# Fitting a nanobody to the strands of a DUF4440 protein

How does a binder get a grip on a surface that is part charged and part greasy? That was the problem posed by this DUF4440 domain-containing protein from Streptomycetaceae, whose strands and neighbouring loop placed acidic, basic and hydrocarbon side chains close together. Covering nonpolar surface generally pays, but a polar group that loses its water needs a new partner.

The target sequence: MSAAAIVLAAVPATLVVQDRLDAAERDSLERAAQRIFQRDADLSTASWRSHPAPAGRDWGGAAAEARVDQVEKRGERAKVWVQQLTTPYTTTPTGTKPEATVPYVSSHLFVFERTGEDWRLAEDLTRSDQPE

The starting nanobody: QVQLVESGGGLVQPGGSLRLSCAASGFTISNYVMAWFRQAPGKEREGVSWLFAGFDKTTYVDSVKDRFTISRHNANNTVYLQMNMLKPEDTAIYYCAAASYGPSTIPPEGFDYWGQGTQVTVSS

Structure prediction before any mutation:
Amino acid sequence: MSAAAIVLAAVPATLVVQDRLDAAERDSLERAAQRIFQRDADLSTASWRSHPAPAGRDWGGAAAEARVDQVEKRGERAKVWVQQLTTPYTTTPTGTKPEATVPYVSSHLFVFERTGEDWRLAEDLTRSDQPE
Amino acid sequence: QVQLVESGGGLVQPGGSLRLSCAASGFTISNYVMAWFRQAPGKEREGVSWLFAGFDKTTYVDSVKDRFTISRHNANNTVYLQMNMLKPEDTAIYYCAAASYGPSTIPPEGFDYWGQGTQVTVSS
Repeated sequence: MSAAAIVLAAVPATLVVQDRLDAAERDSLERAAQRIFQRDADLSTASWRSHPAPAGRDWGGAAAEARVDQVEKRGERAKVWVQQLTTPYTTTPTGTKPEATVPYVSSHLFVFERTGEDWRLAEDLTRSDQPE
Repeated sequence: QVQLVESGGGLVQPGGSLRLSCAASGFTISNYVMAWFRQAPGKEREGVSWLFAGFDKTTYVDSVKDRFTISRHNANNTVYLQMNMLKPEDTAIYYCAAASYGPSTIPPEGFDYWGQGTQVTVSS
């Protein structure tokens, strides 16, 4: 146990990942991921766009939500495991009466770097970690 | 070890109600997509309802919308399917399923864990 003090000196910054993460920081990381997901949902072709919309409906877009599962924060960098819920919706041909379709979940691994009160995406490790 | 145990099936008359339960062990449902699927004789297994627990979102296929409600009770680690205004077309084996990740949680192959199923029969 006493020799473990040397191990603790090598470990605390890593194992404890002991830049403590308070609720406000978790929320700020989640908002940062949320912005990325919603921007991508607005701009990109997602798998739901490759399927025809139901008869009498057009694809109108998608809503995206983020949920952070886990964070490992060290100084001004945070490694974040985050889930994305994507909910495509349809409209009438004139863009009215939005109706949500069955959502889907995808998992992401991001590294964020703090920029003042906010976070910017520094690395997207999702594909290096999973075949998707 | 992960287990999903369904209960609450049975025989009911058209217009009746049943409440299915799915007790989960070996994982915490708050970190999973929980779903109910059903399979009628001679048909493919189809999704009925999904609970995206981490997002507090639920969804349903159109044929059961406004009649079925998926819910959870975190203290018991249990997911429920309340089925109202039951029709003969709802007759099937109902399965509880769970997925920890999901590029797609619509087709059955996206789910890692399955219960043994509980029979629901709607007949006069």

All structures and effects were computed rather than measured, with each outcome resting on a model's assessment of the interface. Numbering runs sequentially along each chain, not by an antibody scheme.

At the outset, the binder's CDR2 loop supplied most of the contacts, with Trp50 and Thr59 against target Val102, and Phe52, Phe55 and Lys57 around target Leu85. CDR1 reached target Arg67, while CDR3 ran beside target Val105. Each design was compared with the parent sequence, meaning the best one up to that point.

## 1. G54S+P103S

Binder Gly54, in CDR2, only grazed target Arg67, and binder Pro103, in CDR3, brushed target Tyr104 and Val105. With serine at both positions, the design ranked about the same, and the parent stayed. Ser54 made a backbone hydrogen bond to Arg67, and binder Tyr101 reached target Gln83, but these additions apparently counted for little.

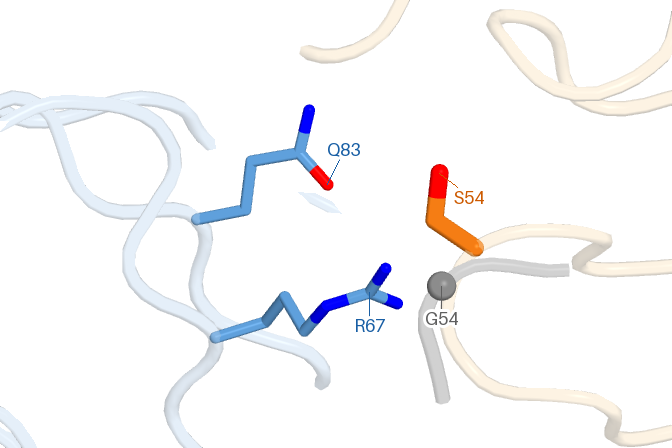
G54S beside target Arg67 and Gln83, with the old side chain gray, the new one orange and target residues blue. In every panel, a dashed line is a polar contact in that particular model; some don't hold up in repeat predictions, and the text doesn't count them.

## 2. N31L+F52G

Binder Asn31, in CDR1, lightly touched target Arg67, while Phe52 rested against target Leu85, Pro103 and Val105. Computed binding went down, and the pair was dropped. The model could not place this binder reliably. Stripping a ring from that hydrophobic patch was the likely cause, although N31L was not tested separately.

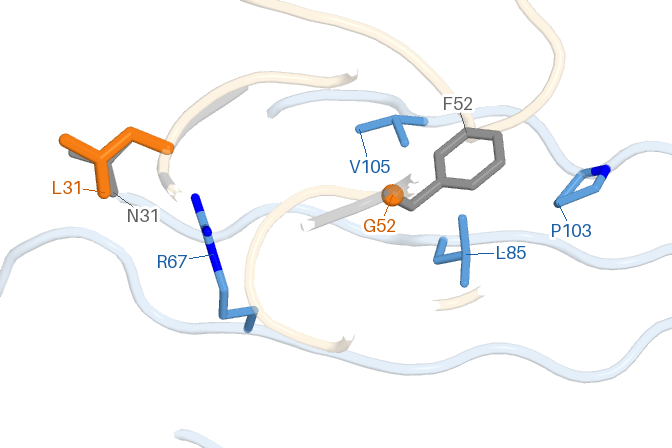
F52G and N31L laid onto the parent's pose, with target Arg67, Leu85, Pro103 and Val105.

## 3. N31K+F55P

Alongside binder Asn31 and its faint contact with target Arg67, this design changed Phe55, which spread across target Glu65 to Arg67, Gln83 to Leu85, and Val105. The result was a poorer predicted binder, and it was set aside. No dependable pose emerged. Proline could have sacrificed that broad coverage and bent CDR2, while lysine may have been repelled by Arg67.

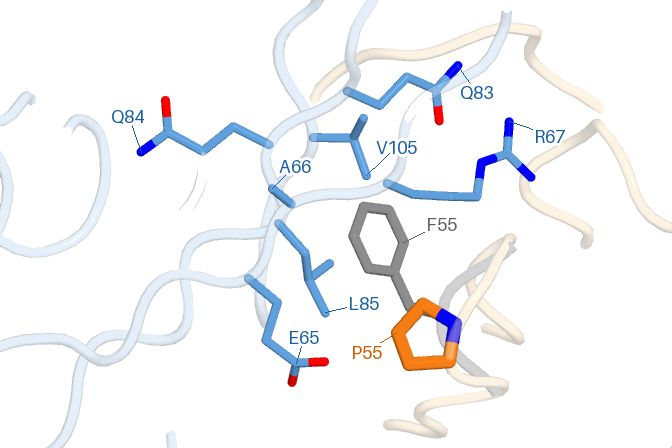
F55P laid onto the parent's pose, among target Glu65, Arg67, Gln83, Leu85 and Val105.

## 4. F55D

Here binder Phe55, lying across the target strands that carry Glu65 and Leu85, was changed alone. The mutation was predicted to be damaging, so phenylalanine stayed. The binding position became uncertain, probably because aspartate replaced a wide nonpolar face with a small negative group near Glu65.

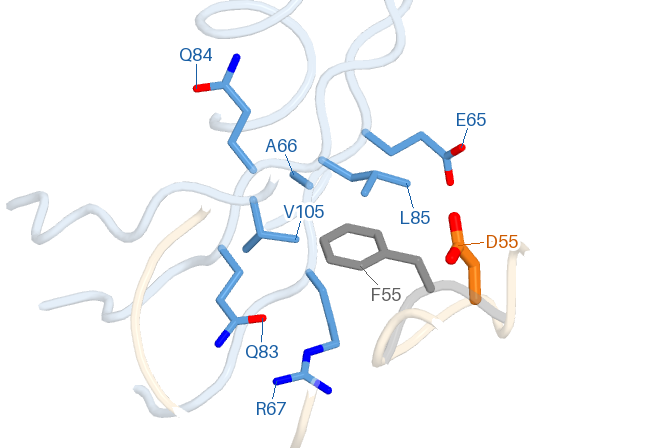
F55D laid onto the parent's pose, among target Glu65, Arg67, Gln83, Leu85 and Val105.

## 5. G54E+K57I+G102F+I106M

In CDR2, binder Gly54 skimmed target Arg67, and Lys57 formed a salt bridge with target Glu65 while leaning on Leu85. In CDR3, Gly102 shared a backbone hydrogen bond with target Val105, and Ile106 touched target Val102. This combination ranked lower and was discarded. It yielded no trustworthy complex. Losing the salt bridge and crowding the close backbone approach were both plausible causes.

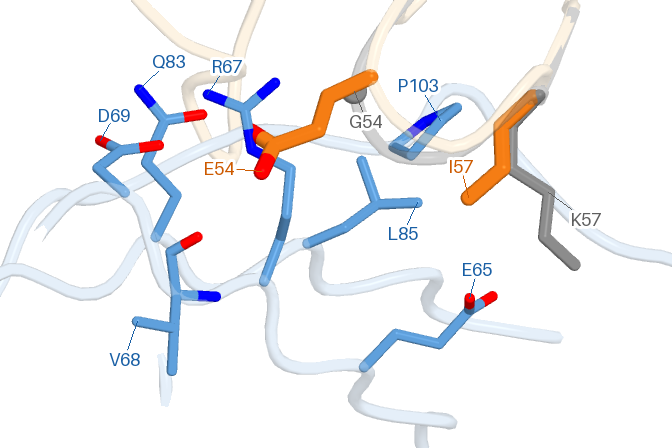
K57I and G54E laid onto the parent's pose, near target Glu65, Arg67, Asp69 and Leu85.

## 6. S30G+P103V

Binder Ser30, in CDR1, made a backbone hydrogen bond to target Arg67, and binder Pro103 sat loosely by target Tyr104 and Val105. The mutations were predicted to be tolerated but brought no gain, leaving the parent in place. Gly30 had no steady contact, and the bond from binder Gly102 to Val105 vanished, suggesting that neither hydrogen bond was essential.

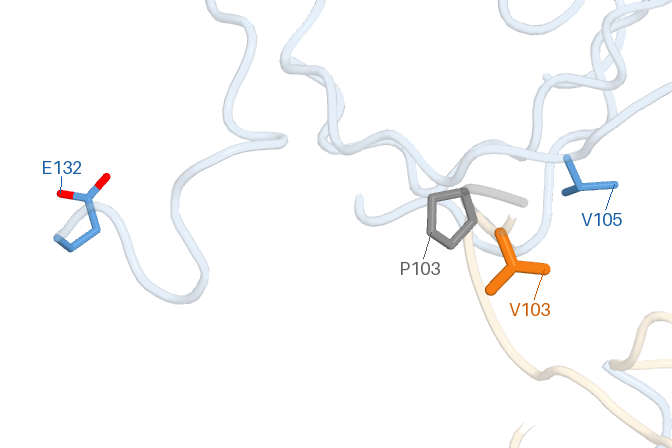
P103V with target Val105 and Glu132.

## 7. S30D+F52Y+A53G+A99L

Binder Ser30 had its hydrogen bond to target Arg67, and Phe52 covered target Leu85, Pro103 and Val105. Binder Ala53 and Ala99 had no lasting target contact. Computed binding went up, making this the new parent sequence.

Tyr52 kept the hydrophobic contacts and added a hydrogen bond to the backbone of target Pro103, while Asp30 only brushed Arg67. The pose shifted, bringing binder Val33 against target Val105 and Tyr101 against Gln83, as binder Gly102 lost its backbone bond and Ile106 left target Val102. Tyrosine's added hydroxyl offered an appealing explanation, but no mutation could be credited individually.

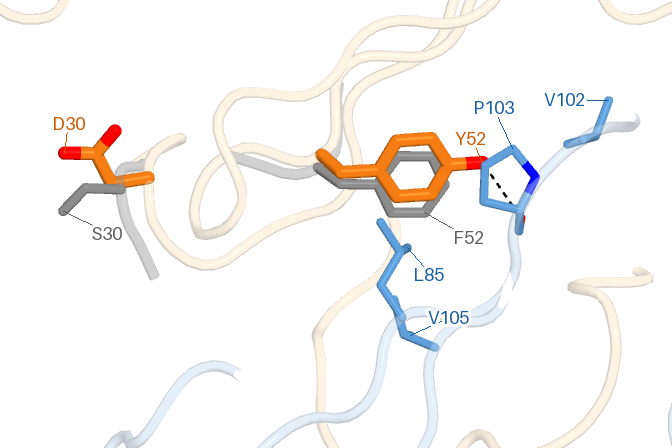
F52Y and S30D, with target Leu85, Val102, Pro103 and Val105.

## 8. D30V+G54D+F55T+K57R

Binder Asp30 and Gly54 both grazed target Arg67, Phe55 spanned the Glu65 and Leu85 strands, and Lys57 lay against Leu85. The design was expected to be a far weaker binder and went no further. Its placement could not be trusted. Threonine's inability to cover the area of a ring was a likely contributor, though the other mutations may have shared the blame.

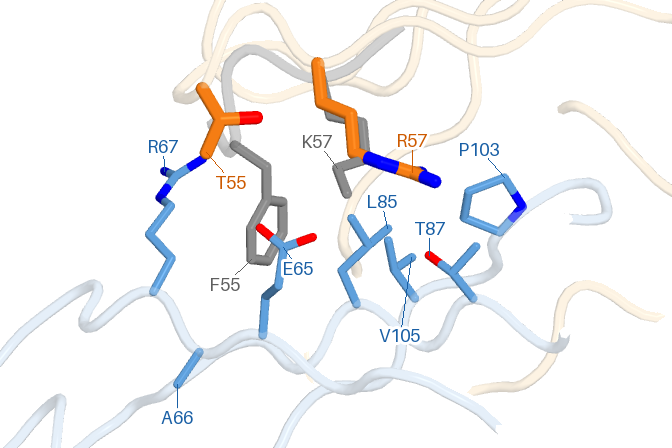
F55T and K57R laid onto the parent's pose, near target Glu65, Arg67, Leu85 and Val105.

## 9. G54S+Y101L

Binder Gly54 still hardly reached target Arg67, while Tyr101, in CDR3, lay against target Gln83 and Val105 and made a backbone hydrogen bond to Ser107. This pair ranked higher and became the parent.

Ser54 now hydrogen-bonded to target Arg67, Asp69 and Gln83. Leu101 preserved the Gln83 and Val105 contacts without the bond to Ser107, and binder Pro103 met target Thr126. Since G54S had appeared in design 1 without benefit, the gain may have come from the leucine or from the shifted pose giving serine more partners.

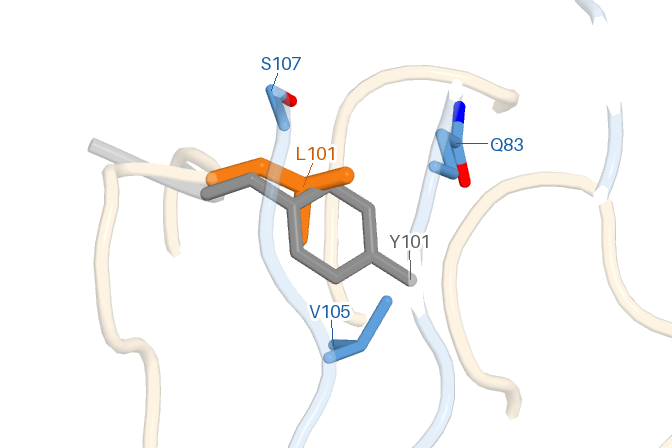
Y101L near target Gln83, Val105 and Ser107, with the old binder laid onto the new pose.

## 10. Y52I+K57Y

Binder Tyr52 covered target Leu85, Pro103 and Val105, with Lys57 next to it against Leu85 and Pro103. The changes were predicted to be severely damaging and were not kept. The model found no convincing arrangement. Isoleucine, although hydrophobic, may have been a poor substitute for a flat ring, and tyrosine at 57 removed the positive charge near target Glu65.

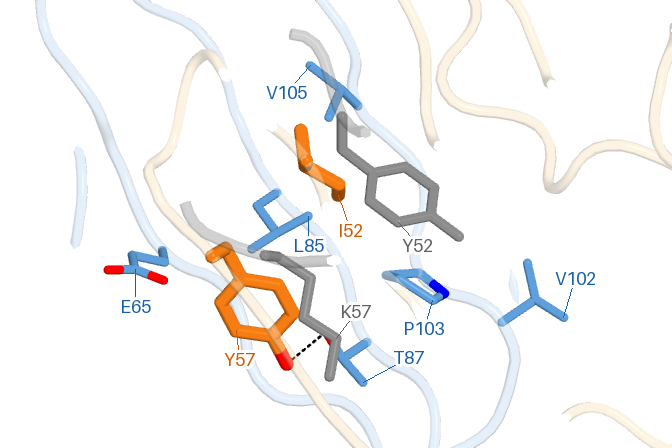
Y52I and K57Y, with target Glu65, Leu85, Pro103 and Val105.

## 11. S104T+E109M

Both positions lay in CDR3, where binder Ser104 just touched target Ser106 and Glu109 made no steady contact. Computed binding fell sharply, so the parent was retained. Thr104 settled against target Tyr104, Met109 stayed clear of the target, and binder Pro103 lost target Thr126. Such modest contact changes did not explain so large a drop.

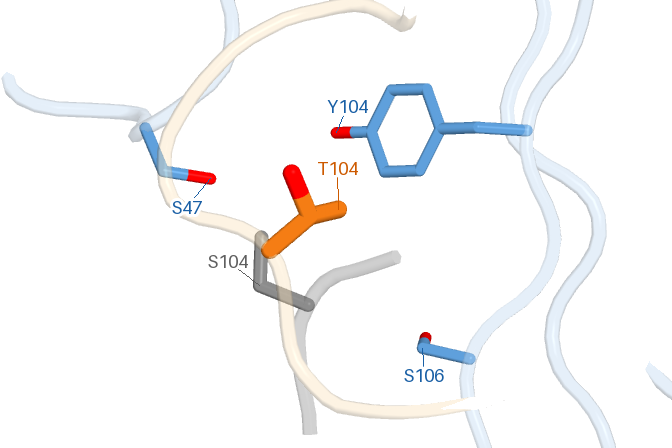
S104T with target Ser47, Tyr104 and Ser106.

## 12. S54L

Binder Ser54 was hydrogen-bonded to target Arg67, Asp69 and Gln83. Replacing it with leucine was predicted to be advantageous, and the mutation was carried forward.

Leu54 nestled against those same residues, and binder Asn31 gained a hydrogen bond to Asp69 and a backbone one to Gln83. Meanwhile, binder Lys57, Gly102 and Pro103 lost contact with target Leu85, Ser107 and Thr126, respectively. Polar side chains have hydrocarbon stems, and leucine probably covered these while Asn31 took over the hydrogen bonding.

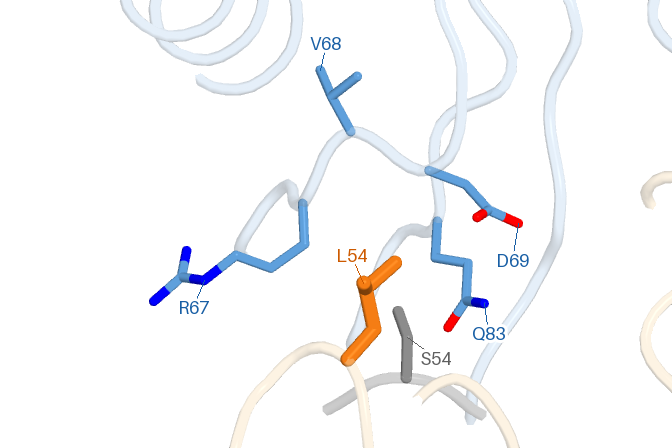
S54L with target Arg67, Val68, Asp69 and Gln83.

## 13. S104M+P108A

In CDR3, binder Ser104 and Pro108 had only glancing contacts, with target Ser106 and Tyr104 respectively. The design was a better predicted binder and took over as the parent. Met104 merely skimmed target Val105, and Ala108 had no consistent contact. The contacts left the gain unexplained, although a change in loop shape was possible.

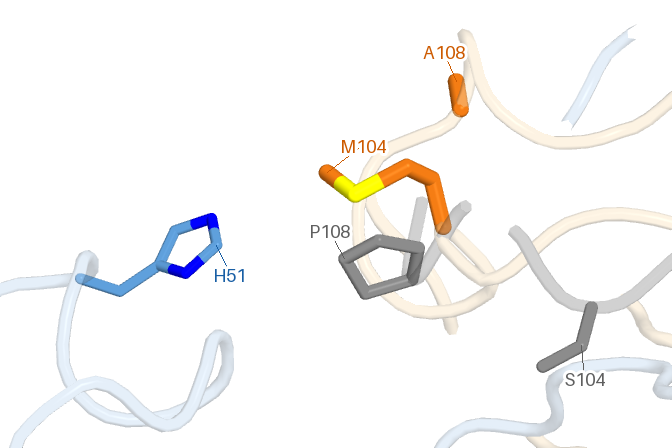
S104M and P108A with target His51, the old binder laid onto the new pose.

## 14. L54S+L101Y

These mutations restored earlier residues. Binder Leu54 lay against target Arg67, Asp69 and Gln83, while Leu101 by now only brushed target Ser107. The design ranked far lower, and both leucines stayed.

Tyr101 recovered its contacts with target Gln83, Val105 and Ser107, and binder Lys57 returned to target Leu85. However, Ser54 bonded only to Gln83, and binder Asn31 lost its hydrogen bonds. Together with design 12, this suggested that Leu54 and the accompanying Asn31 bonds mattered, though Tyr101 may also have contributed to the drop.

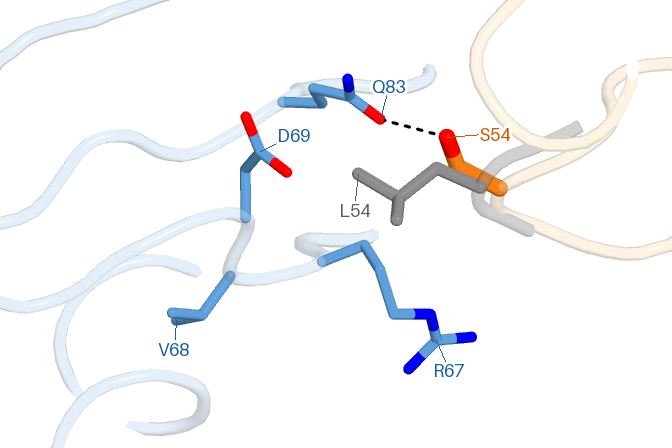
L54S with target Arg67, Val68, Asp69 and Gln83.

## 15. Y52Q+F55Q+P103I+I106R

Binder Tyr52 covered target Leu85, Pro103 and Val105 and bonded to the Pro103 backbone, while Phe55 lay across the Glu65 and Leu85 strands. Binder Pro103 and Ile106 had no steady contacts. A much weaker binder was expected from this combination, and it was rejected. No reliable pose remained, most likely because flexible, polar glutamines could not replace the rings around Leu85.

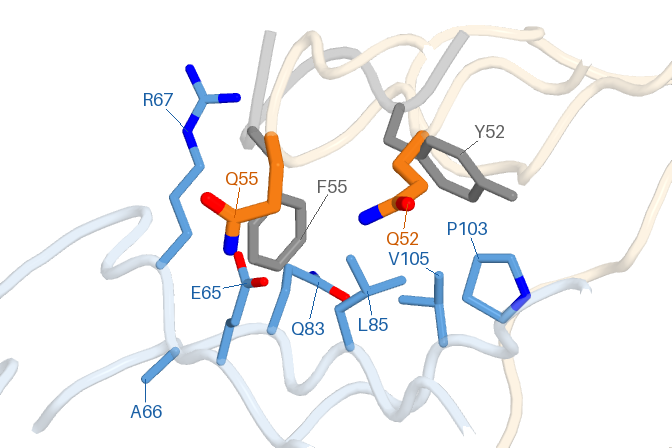
F55Q and Y52Q, with target Glu65, Arg67, Gln83, Leu85, Pro103 and Val105.

## What the predictions favored

Design 13 was the best overall, ranking far above the start with a confidently predicted interface. It carried S30D+F52Y+A53G+G54L+A99L+Y101L+S104M+P108A.

Its sequence: QVQLVESGGGLVQPGGSLRLSCAASGFTIDNYVMAWFRQAPGKEREGVSWLYGLFDKTTYVDSVKDRFTISRHNANNTVYLQMNMLKPEDTAIYYCAALSLGPMTIPAEGFDYWGQGTQVTVSS

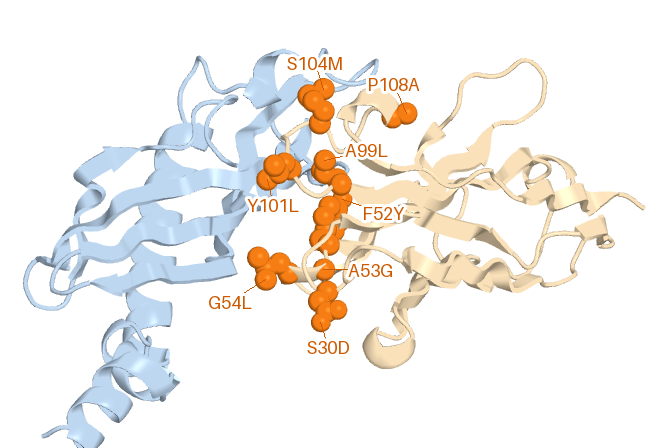
The final complex, with the target pale blue, the binder pale orange and side chains that differ from the start as orange spheres.

The predictions favored an interface carried by CDR2, with aromatic rings at binder positions 52 and 55. Tyr52 covered target Leu85, Pro103 and Val105 while bonding to the backbone, and Phe55 spanned the adjacent strands. At 54 they preferred leucine to serine against target Arg67, Asp69 and Gln83, with binder Asn31 supplying hydrogen bonds. Around this core, binder Lys57 paired its charge with target Glu65, Trp50 and Thr59 covered target Val102, and Val33 met target Val105.

The clearest thing to avoid was losing either ring, since every design that did so ranked lower, although only F55D was tested alone. Replacing Lys57 or putting an acid at 54 also accompanied losses, always alongside other mutations. In CDR3, the predictions favored Leu101, Met104 and Ala108 as parts of pairs, but changes in that loop could move computed binding either way with little visible change in contacts.